The binding site on the target, a bacterial MoaD/ThiS family protein, posed a problem of mixed chemistry. A binder had to cover an aromatic residue set among acidic and basic side chains, along with a largely nonpolar strand and tail at the C-terminus. Every structure and binding outcome described here was computed, and none was measured.

Target sequence: MPVIKIPSQLRPQTDGQDSVQVEGSTVGEAVKNLAEKYPALKDRLFDEKGELRRYINIYLGDEDIRFLDNLETSLEENSELALVPAIAGG

Starting sequence of the 93-residue minibinder: PPPTANELAVILHYEHLGTQKLHLEMFANGEISIEQALAAFDDYQRIFERQVRYLKKKLPDPALAKALVADAEKGFAEFKKAHEAIVARRRRQ

Backbone model:
Amino acid sequence: MPVIKIPSQLRPQTDGQDSVQVEGSTVGEAVKNLAEKYPALKDRLFDEKGELRRYINIYLGDEDIRFLDNLETSLEENSELALVPAIAGG
Amino acid sequence: PPPTANELAVILHYEHLGTQKLHLEMFANGEISIEQALAAFDDYQRIFERQVRYLKKKLPDPALAKALVADAEKGFAEFKKAHEAIVARRRRQ
Repeated sequence: MPVIKIPSQLRPQTDGQDSVQVEGSTVGEAVKNLAEKYPALKDRLFDEKGELRRYINIYLGDEDIRFLDNLETSLEENSELALVPAIAGG
Repeated sequence: PPPTANELAVILHYEHLGTQKLHLEMFANGEISIEQALAAFDDYQRIFERQVRYLKKKLPDPALAKALVADAEKGFAEFKKAHEAIVARRRRQ
């Protein structure tokens, strides 16, 4: 099962956990399943249109998924994702 | 067309620097607690370390990678120094 590392700003919404195991064959599926498991995360991760907020970056290992296939990036059983709130200057 | 890996690396570099700057502003003006700022600092350090590893190992243009790493290391050192100064100042209040 892939694991998602939870940044400190979001841990109150995951019952204080710094990582959560979720199912998903892609990054997008894994993040959606995370939000289903912890509904308090939904508005922190997704906008009113259901799209991932621009100020949430996602890493697969050391790579921002923008270097890969974004939300359609494939995951393996032992994949490690990290959610990273980014307050970009843009 | 989508950015090349080299172009994206430059974009991400400045996103990281901007995020660090905004964090310092929010922390200095009291928008986040000391406890929240210390936890966030640990997150930003891990992001910085991931970015440096990516640039050194995978960026196609080695001269660009070297320049971005140097600038990222300088920026993070300045960020860390400024962050520690704000922690000390707020603990005296």

In the starting model, binder helix 1 lay against target R66 and F67 and reached the tail at A86 and I87. Helix 2 ran from target P7 and S8 past V84 to D62 and E63. Each step made one replacement in the reference, meaning the best design up to that point, and was compared with it.

Step 1 made E15->Y in binder helix 1, where the glutamate formed a salt bridge with target R66. After this replacement, the binder was predicted to hold the target far more loosely than the reference did. No reliable pose emerged, so the loss of charge could not be separated from the added bulk of the ring.

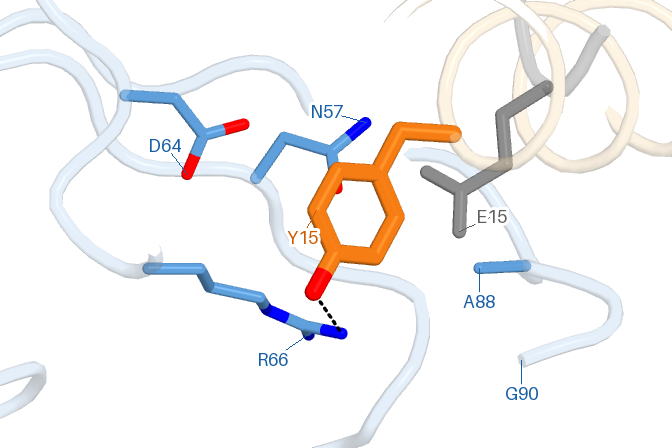
E15->Y is shown with the old side chain in gray, the new one in orange, and target N57, D64, R66, A88 and G90 in blue. Throughout, dashed lines are the polar contacts of just the one model drawn; a bond that most other predictions lack is treated as absent in the text.

Step 2 made T19->Y in helix 1, where the threonine touched target A86 and I87 and hydrogen-bonded to the I87 backbone. When tyrosine was put in, predicted affinity rose, and the variant became the reference. Y19 still lay against A86 and I87, but the pose shifted, bringing binder A9 onto target F67 and binder I32 and A40 onto target A88. The wider nonpolar contact probably outweighed the losses, which included the backbone bond and the hydrogen bonds from binder H16 to target Y59 and binder D43 to target S8.

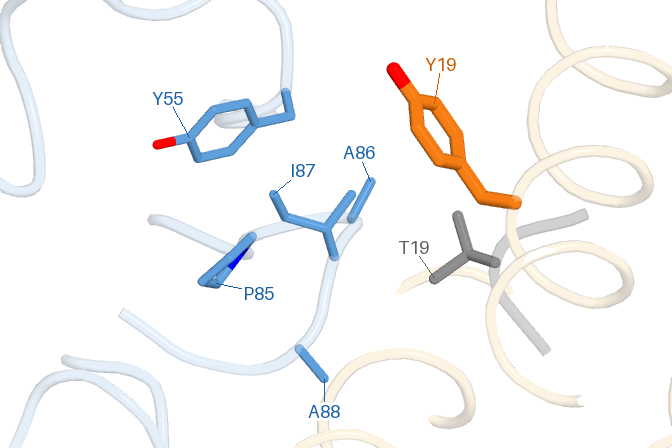
T19->Y is shown with target Y55, P85, A86, I87 and A88.

Step 3 repeated E15->Y in the new reference, whose E15 still paired with target R66. The models indicated that, if this replacement were made, binding would probably be severely compromised. Again the binder could not be placed with confidence, which suggested that the shifted pose was no more accommodating to tyrosine here.

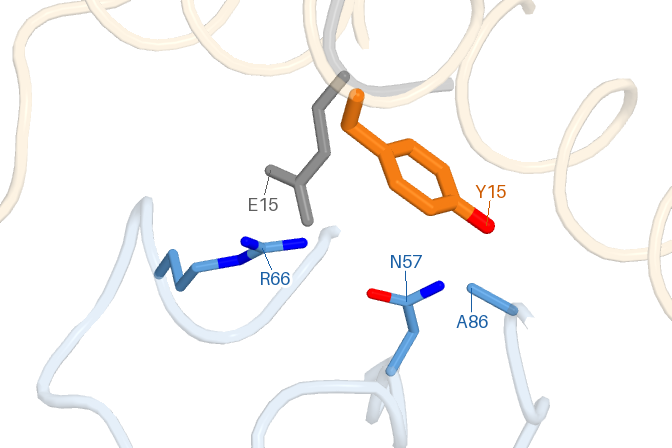
E15->Y is laid onto the earlier design's pose, beside target N57, R66 and A86.

Step 4 made R53->H in helix 2, replacing an arginine that lay against target D62 and formed a salt bridge with it. After the change, the modelled binder held on about as tightly as the reference, which was retained. H53 still touched D62, while binder R50 gained a salt bridge to it and lost a hydrogen bond to the target G61 backbone. The neighbouring arginine may thus have compensated for the missing charge.

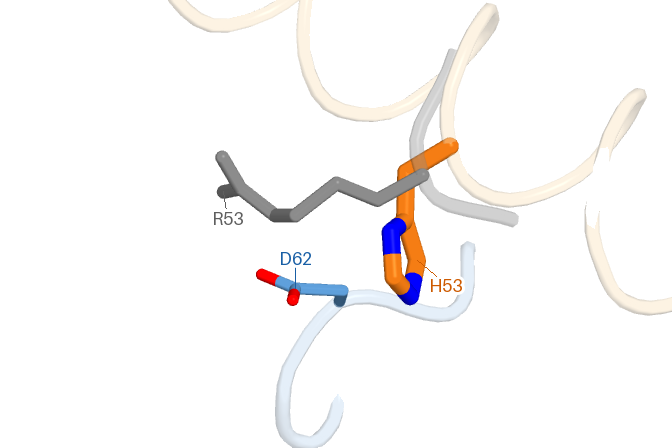
R53->H is shown with target D62.

Step 5, E15->R, reversed the charge of the binder residue paired with target R66. With arginine in place, predicted affinity held, and the reference stayed unchanged. R15 sat close to the like charges of target R54 and R66, so the contacts did not explain the tolerance. The salt bridge appeared dispensable, and tyrosine's difficulty more likely lay in its rigid ring.

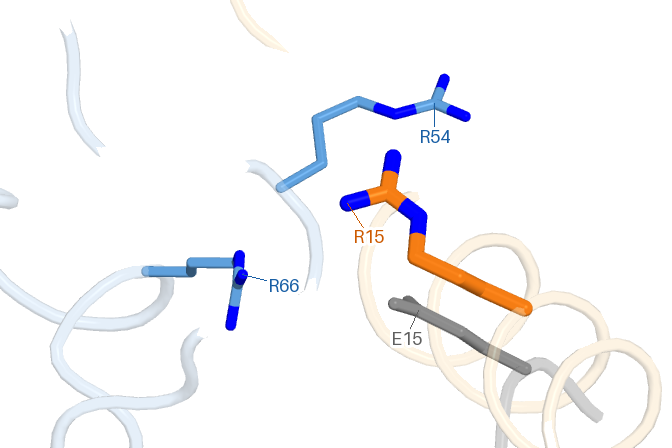
E15->R is shown with target R54 and R66.

Step 6 made I32->R in a binder loop, where the isoleucine rested on target A88. Were this replacement made, binding would be expected to suffer greatly. The variant yielded no dependable pose, but a long, charged side chain plausibly made a poor partner for the methyl group of A88.

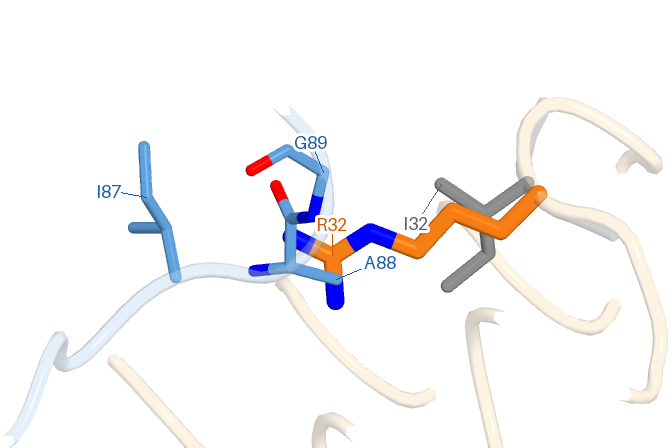
I32->R is laid onto the earlier design's pose, beside target I87, A88 and G89.

Step 7 made L12->H in helix 1, where the leucine contacted target D64, R66 and F67. After this replacement, the binder was predicted to hold on more loosely than the reference. H12 hydrogen-bonded to target Y59 and D64 but left R66 and F67, and binder A9 also lost contact with F67. The new polar bonds apparently did not repay the lost packing.

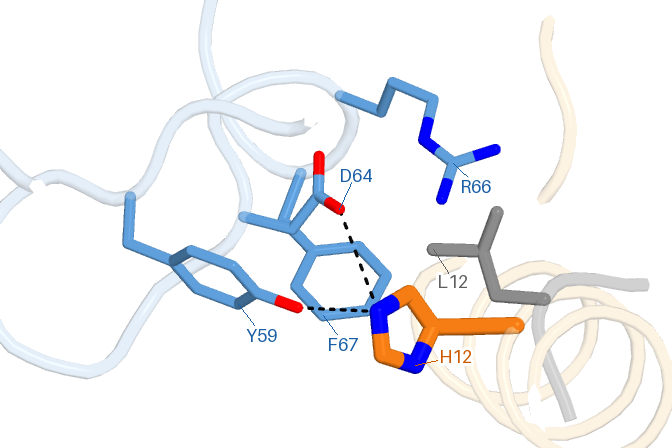
L12->H is shown with target Y59, D64, R66 and F67.

Step 8, A9->L, enlarged a helix 1 residue that touched target F67. When leucine was introduced, computed affinity fell sharply. No trustworthy pose was available to show why, although the larger side chain may have been hard to fit in this particular reference.

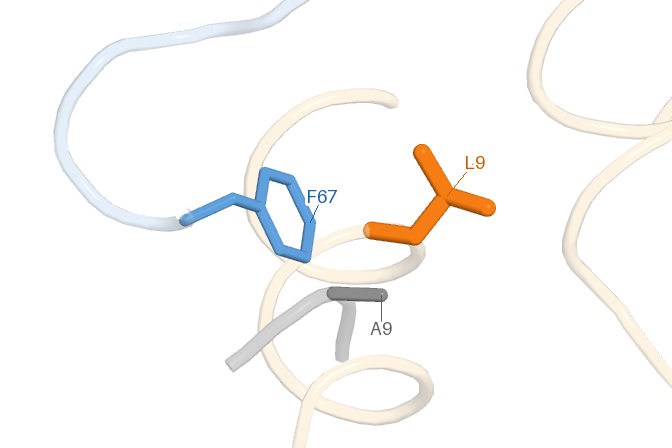
A9->L is shown with target F67.

Step 9 tried A9->M at the same contact with target F67. If methionine were placed there, the prediction was that binding would be badly impaired. The complex again lacked a well-defined pose, suggesting that a flexible, unbranched chain was no easier to accommodate in this background.

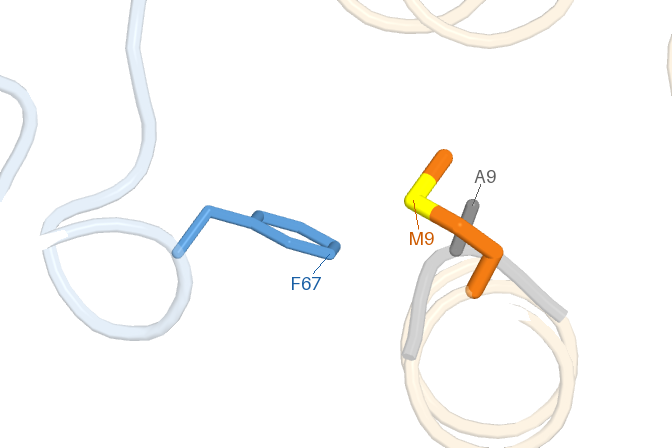
A9->M is shown with target F67.

Step 10 made A5->K near the start of helix 1, where the alanine only grazed target F67. After the replacement, the binder was predicted to grip more tightly than the reference, and K5 was carried forward. The lysine packed against F67, probably because its methylene chain could reach a ring that lay at the limit of alanine's range.

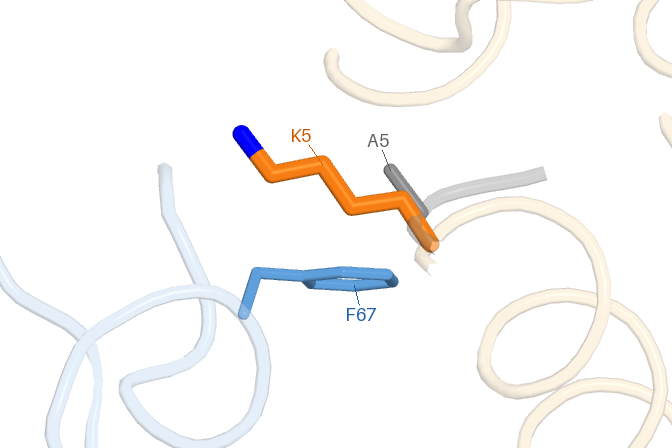
A5->K is shown with target F67.

Step 11 made L8->R one turn along the helix, where the leucine lay against target R66 and F67. When arginine was put in, predicted affinity dropped steeply. R8 kept contact with F67 but not R66, while binder K5 lost F67 and binder I47 lost target A86. Repulsion from R66 may have unsettled the interface, despite new contacts from binder D43 to target P7, S8 and Q9.

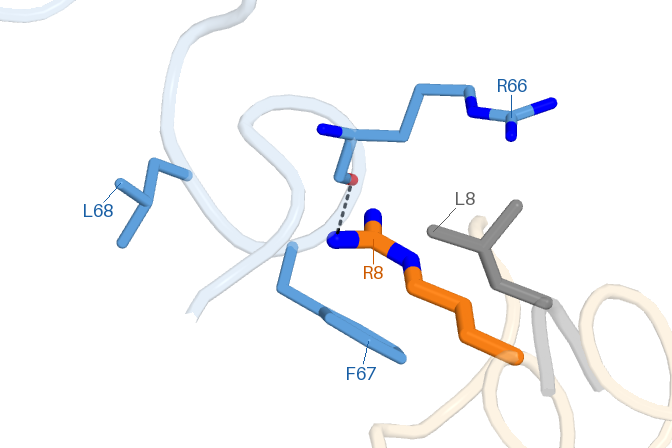
L8->R is shown with target R66, F67 and L68.

Step 12, R46->D, reversed a charge in helix 2, where the arginine made only marginal contact with target V84. The models indicated that this replacement would probably improve binding, and the variant became the reference. D46 settled against V84, although binder D42 lost a hydrogen bond to target S8 and binder R50 lost its packing against target D62. R46 had been near target R11 in the starting model, so relief of repulsion may have contributed alongside the closer fit.

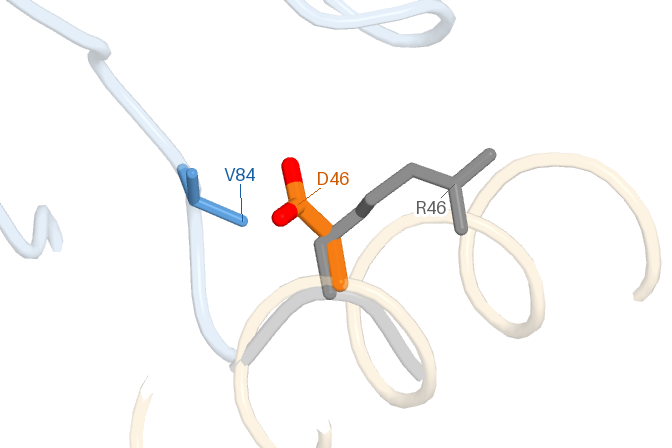
R46->D is shown with target V84.

Step 13 made Y44->L in helix 2, where the tyrosine touched target A86 and hydrogen-bonded to its backbone. After this replacement, the modelled binder held on more tightly than the reference, and L44 was kept. Leucine preserved the A86 contact without the hydrogen bond. A smaller aliphatic group may have fitted better beside the tail, though the contacts alone did not account for the gain.

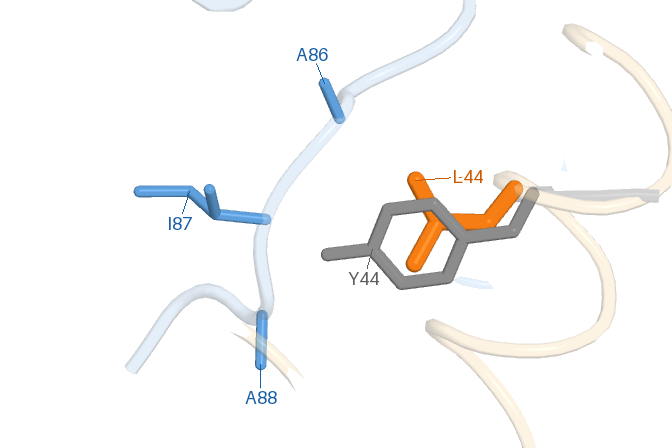
Y44->L is shown with target A86, I87 and A88.

Step 14 made L12->I at the helix 1 position that contacted target D64, R66 and F67. With isoleucine in place, computed affinity stayed about level, and the reference kept its leucine. I12 lost D64 but retained R66 and F67, which suggested that these were the more important partners.

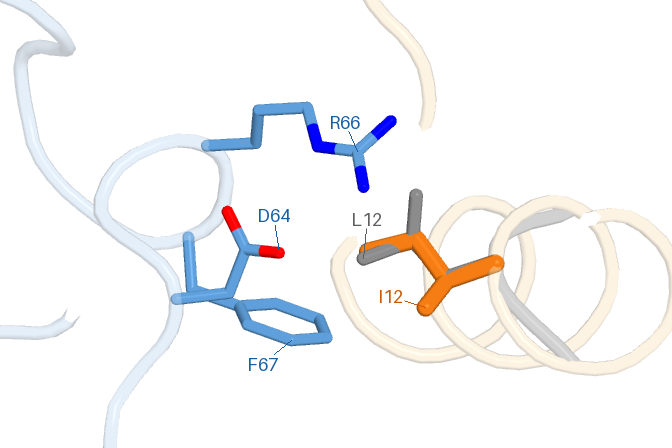
L12->I is shown with target D64, R66 and F67.

Step 15, D46->E, lengthened the acidic binder side chain resting on target V84. If this replacement were made, binding would be expected to stay much the same, so D46 remained. Glutamate also lay against V84, and with charge and contact conserved, the extra methylene seemed to matter little.

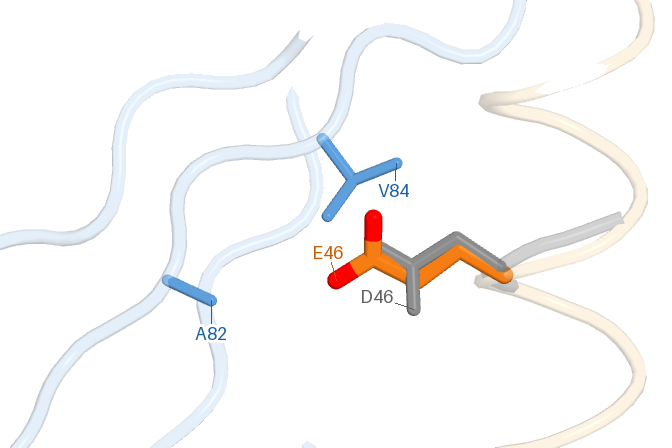
D46->E is shown with target A82 and V84.

Step 16 returned to A9->L, with the alanine still touching target F67 in a reference that had since acquired A5->K/Y44->L/R46->D. After the replacement, the binder was predicted to hold on about as tightly as the reference, which kept A9. L9 contacted F67, and target E63 gained a hydrogen bond from binder Y54 while losing its salt bridge with binder K58. The contrast with step 8 implied that tolerance of bulk here depended on the rest of the interface, though no single intervening replacement could be credited.

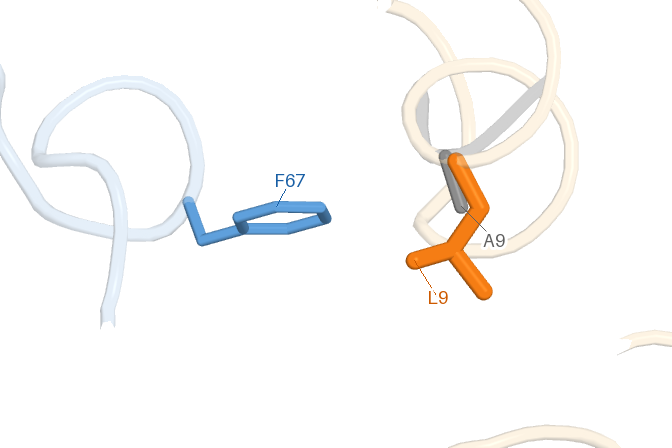
A9->L is shown beside target F67.

Step 17 made L12->Q, again replacing the leucine that met target D64, R66 and F67. When glutamine was put in, predicted affinity fell. Q12 hydrogen-bonded to D64 and still touched F67, but lost R66. As with histidine, a polar bond appeared to be a poor exchange for aliphatic packing.

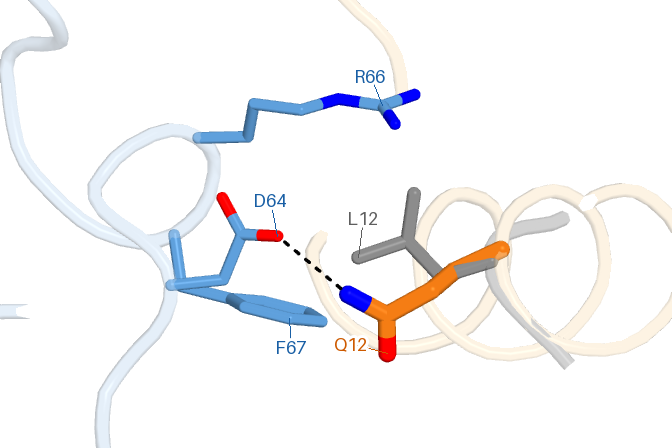
L12->Q is shown with target D64, R66 and F67.

The best design overall was the reference established in step 13. It carried A5->K/T19->Y/Y44->L/R46->D, had a confidently modelled interface, and was predicted to bind far better than the starting design.

Final sequence: PPPTKNELAVILHYEHLGYQKLHLEMFANGEISIEQALAAFDDLQDIFERQVRYLKKKLPDPALAKALVADAEKGFAEFKKAHEAIVARRRRQ

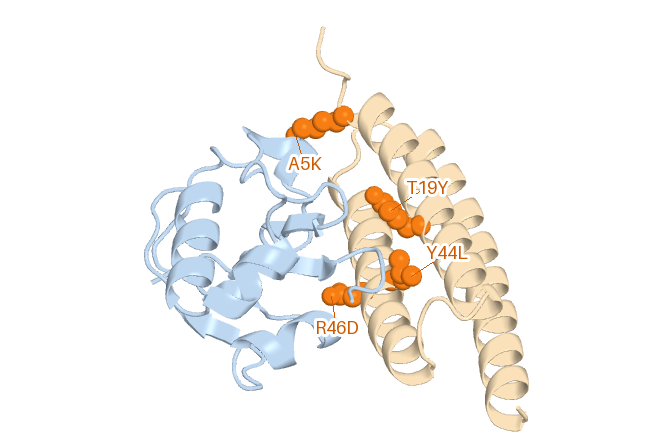
The whole final complex is shown with the target in pale blue, the binder in pale orange, and the side chains that differ from the start as orange spheres.

Taken together, the predictions favored a binder that packed against both the target's F67 region and its C-terminal stretch. At F67, the preferred binder residues were a long side chain at position 5 (lysine), leucine at 8, and leucine or isoleucine at 12, with alanine the safest choice at 9. Along target V84 to A88, they were tyrosine at binder position 19, isoleucine at 32, leucine at 44 and either acidic residue at 46. Binder A40, D43 and I47 also covered this stretch, and R50, Y54 and K58 met the acidic target loop at D62 and E63, but none of these was varied.

The salt bridges from binder E15 and R53 could each be given up with little predicted change. The models disfavored tyrosine at binder position 15, arginine at 8 or 32, and polar residues at 12, even when these added hydrogen bonds. Larger residues at position 9 brought no predicted benefit and, depending on the background, a heavy cost.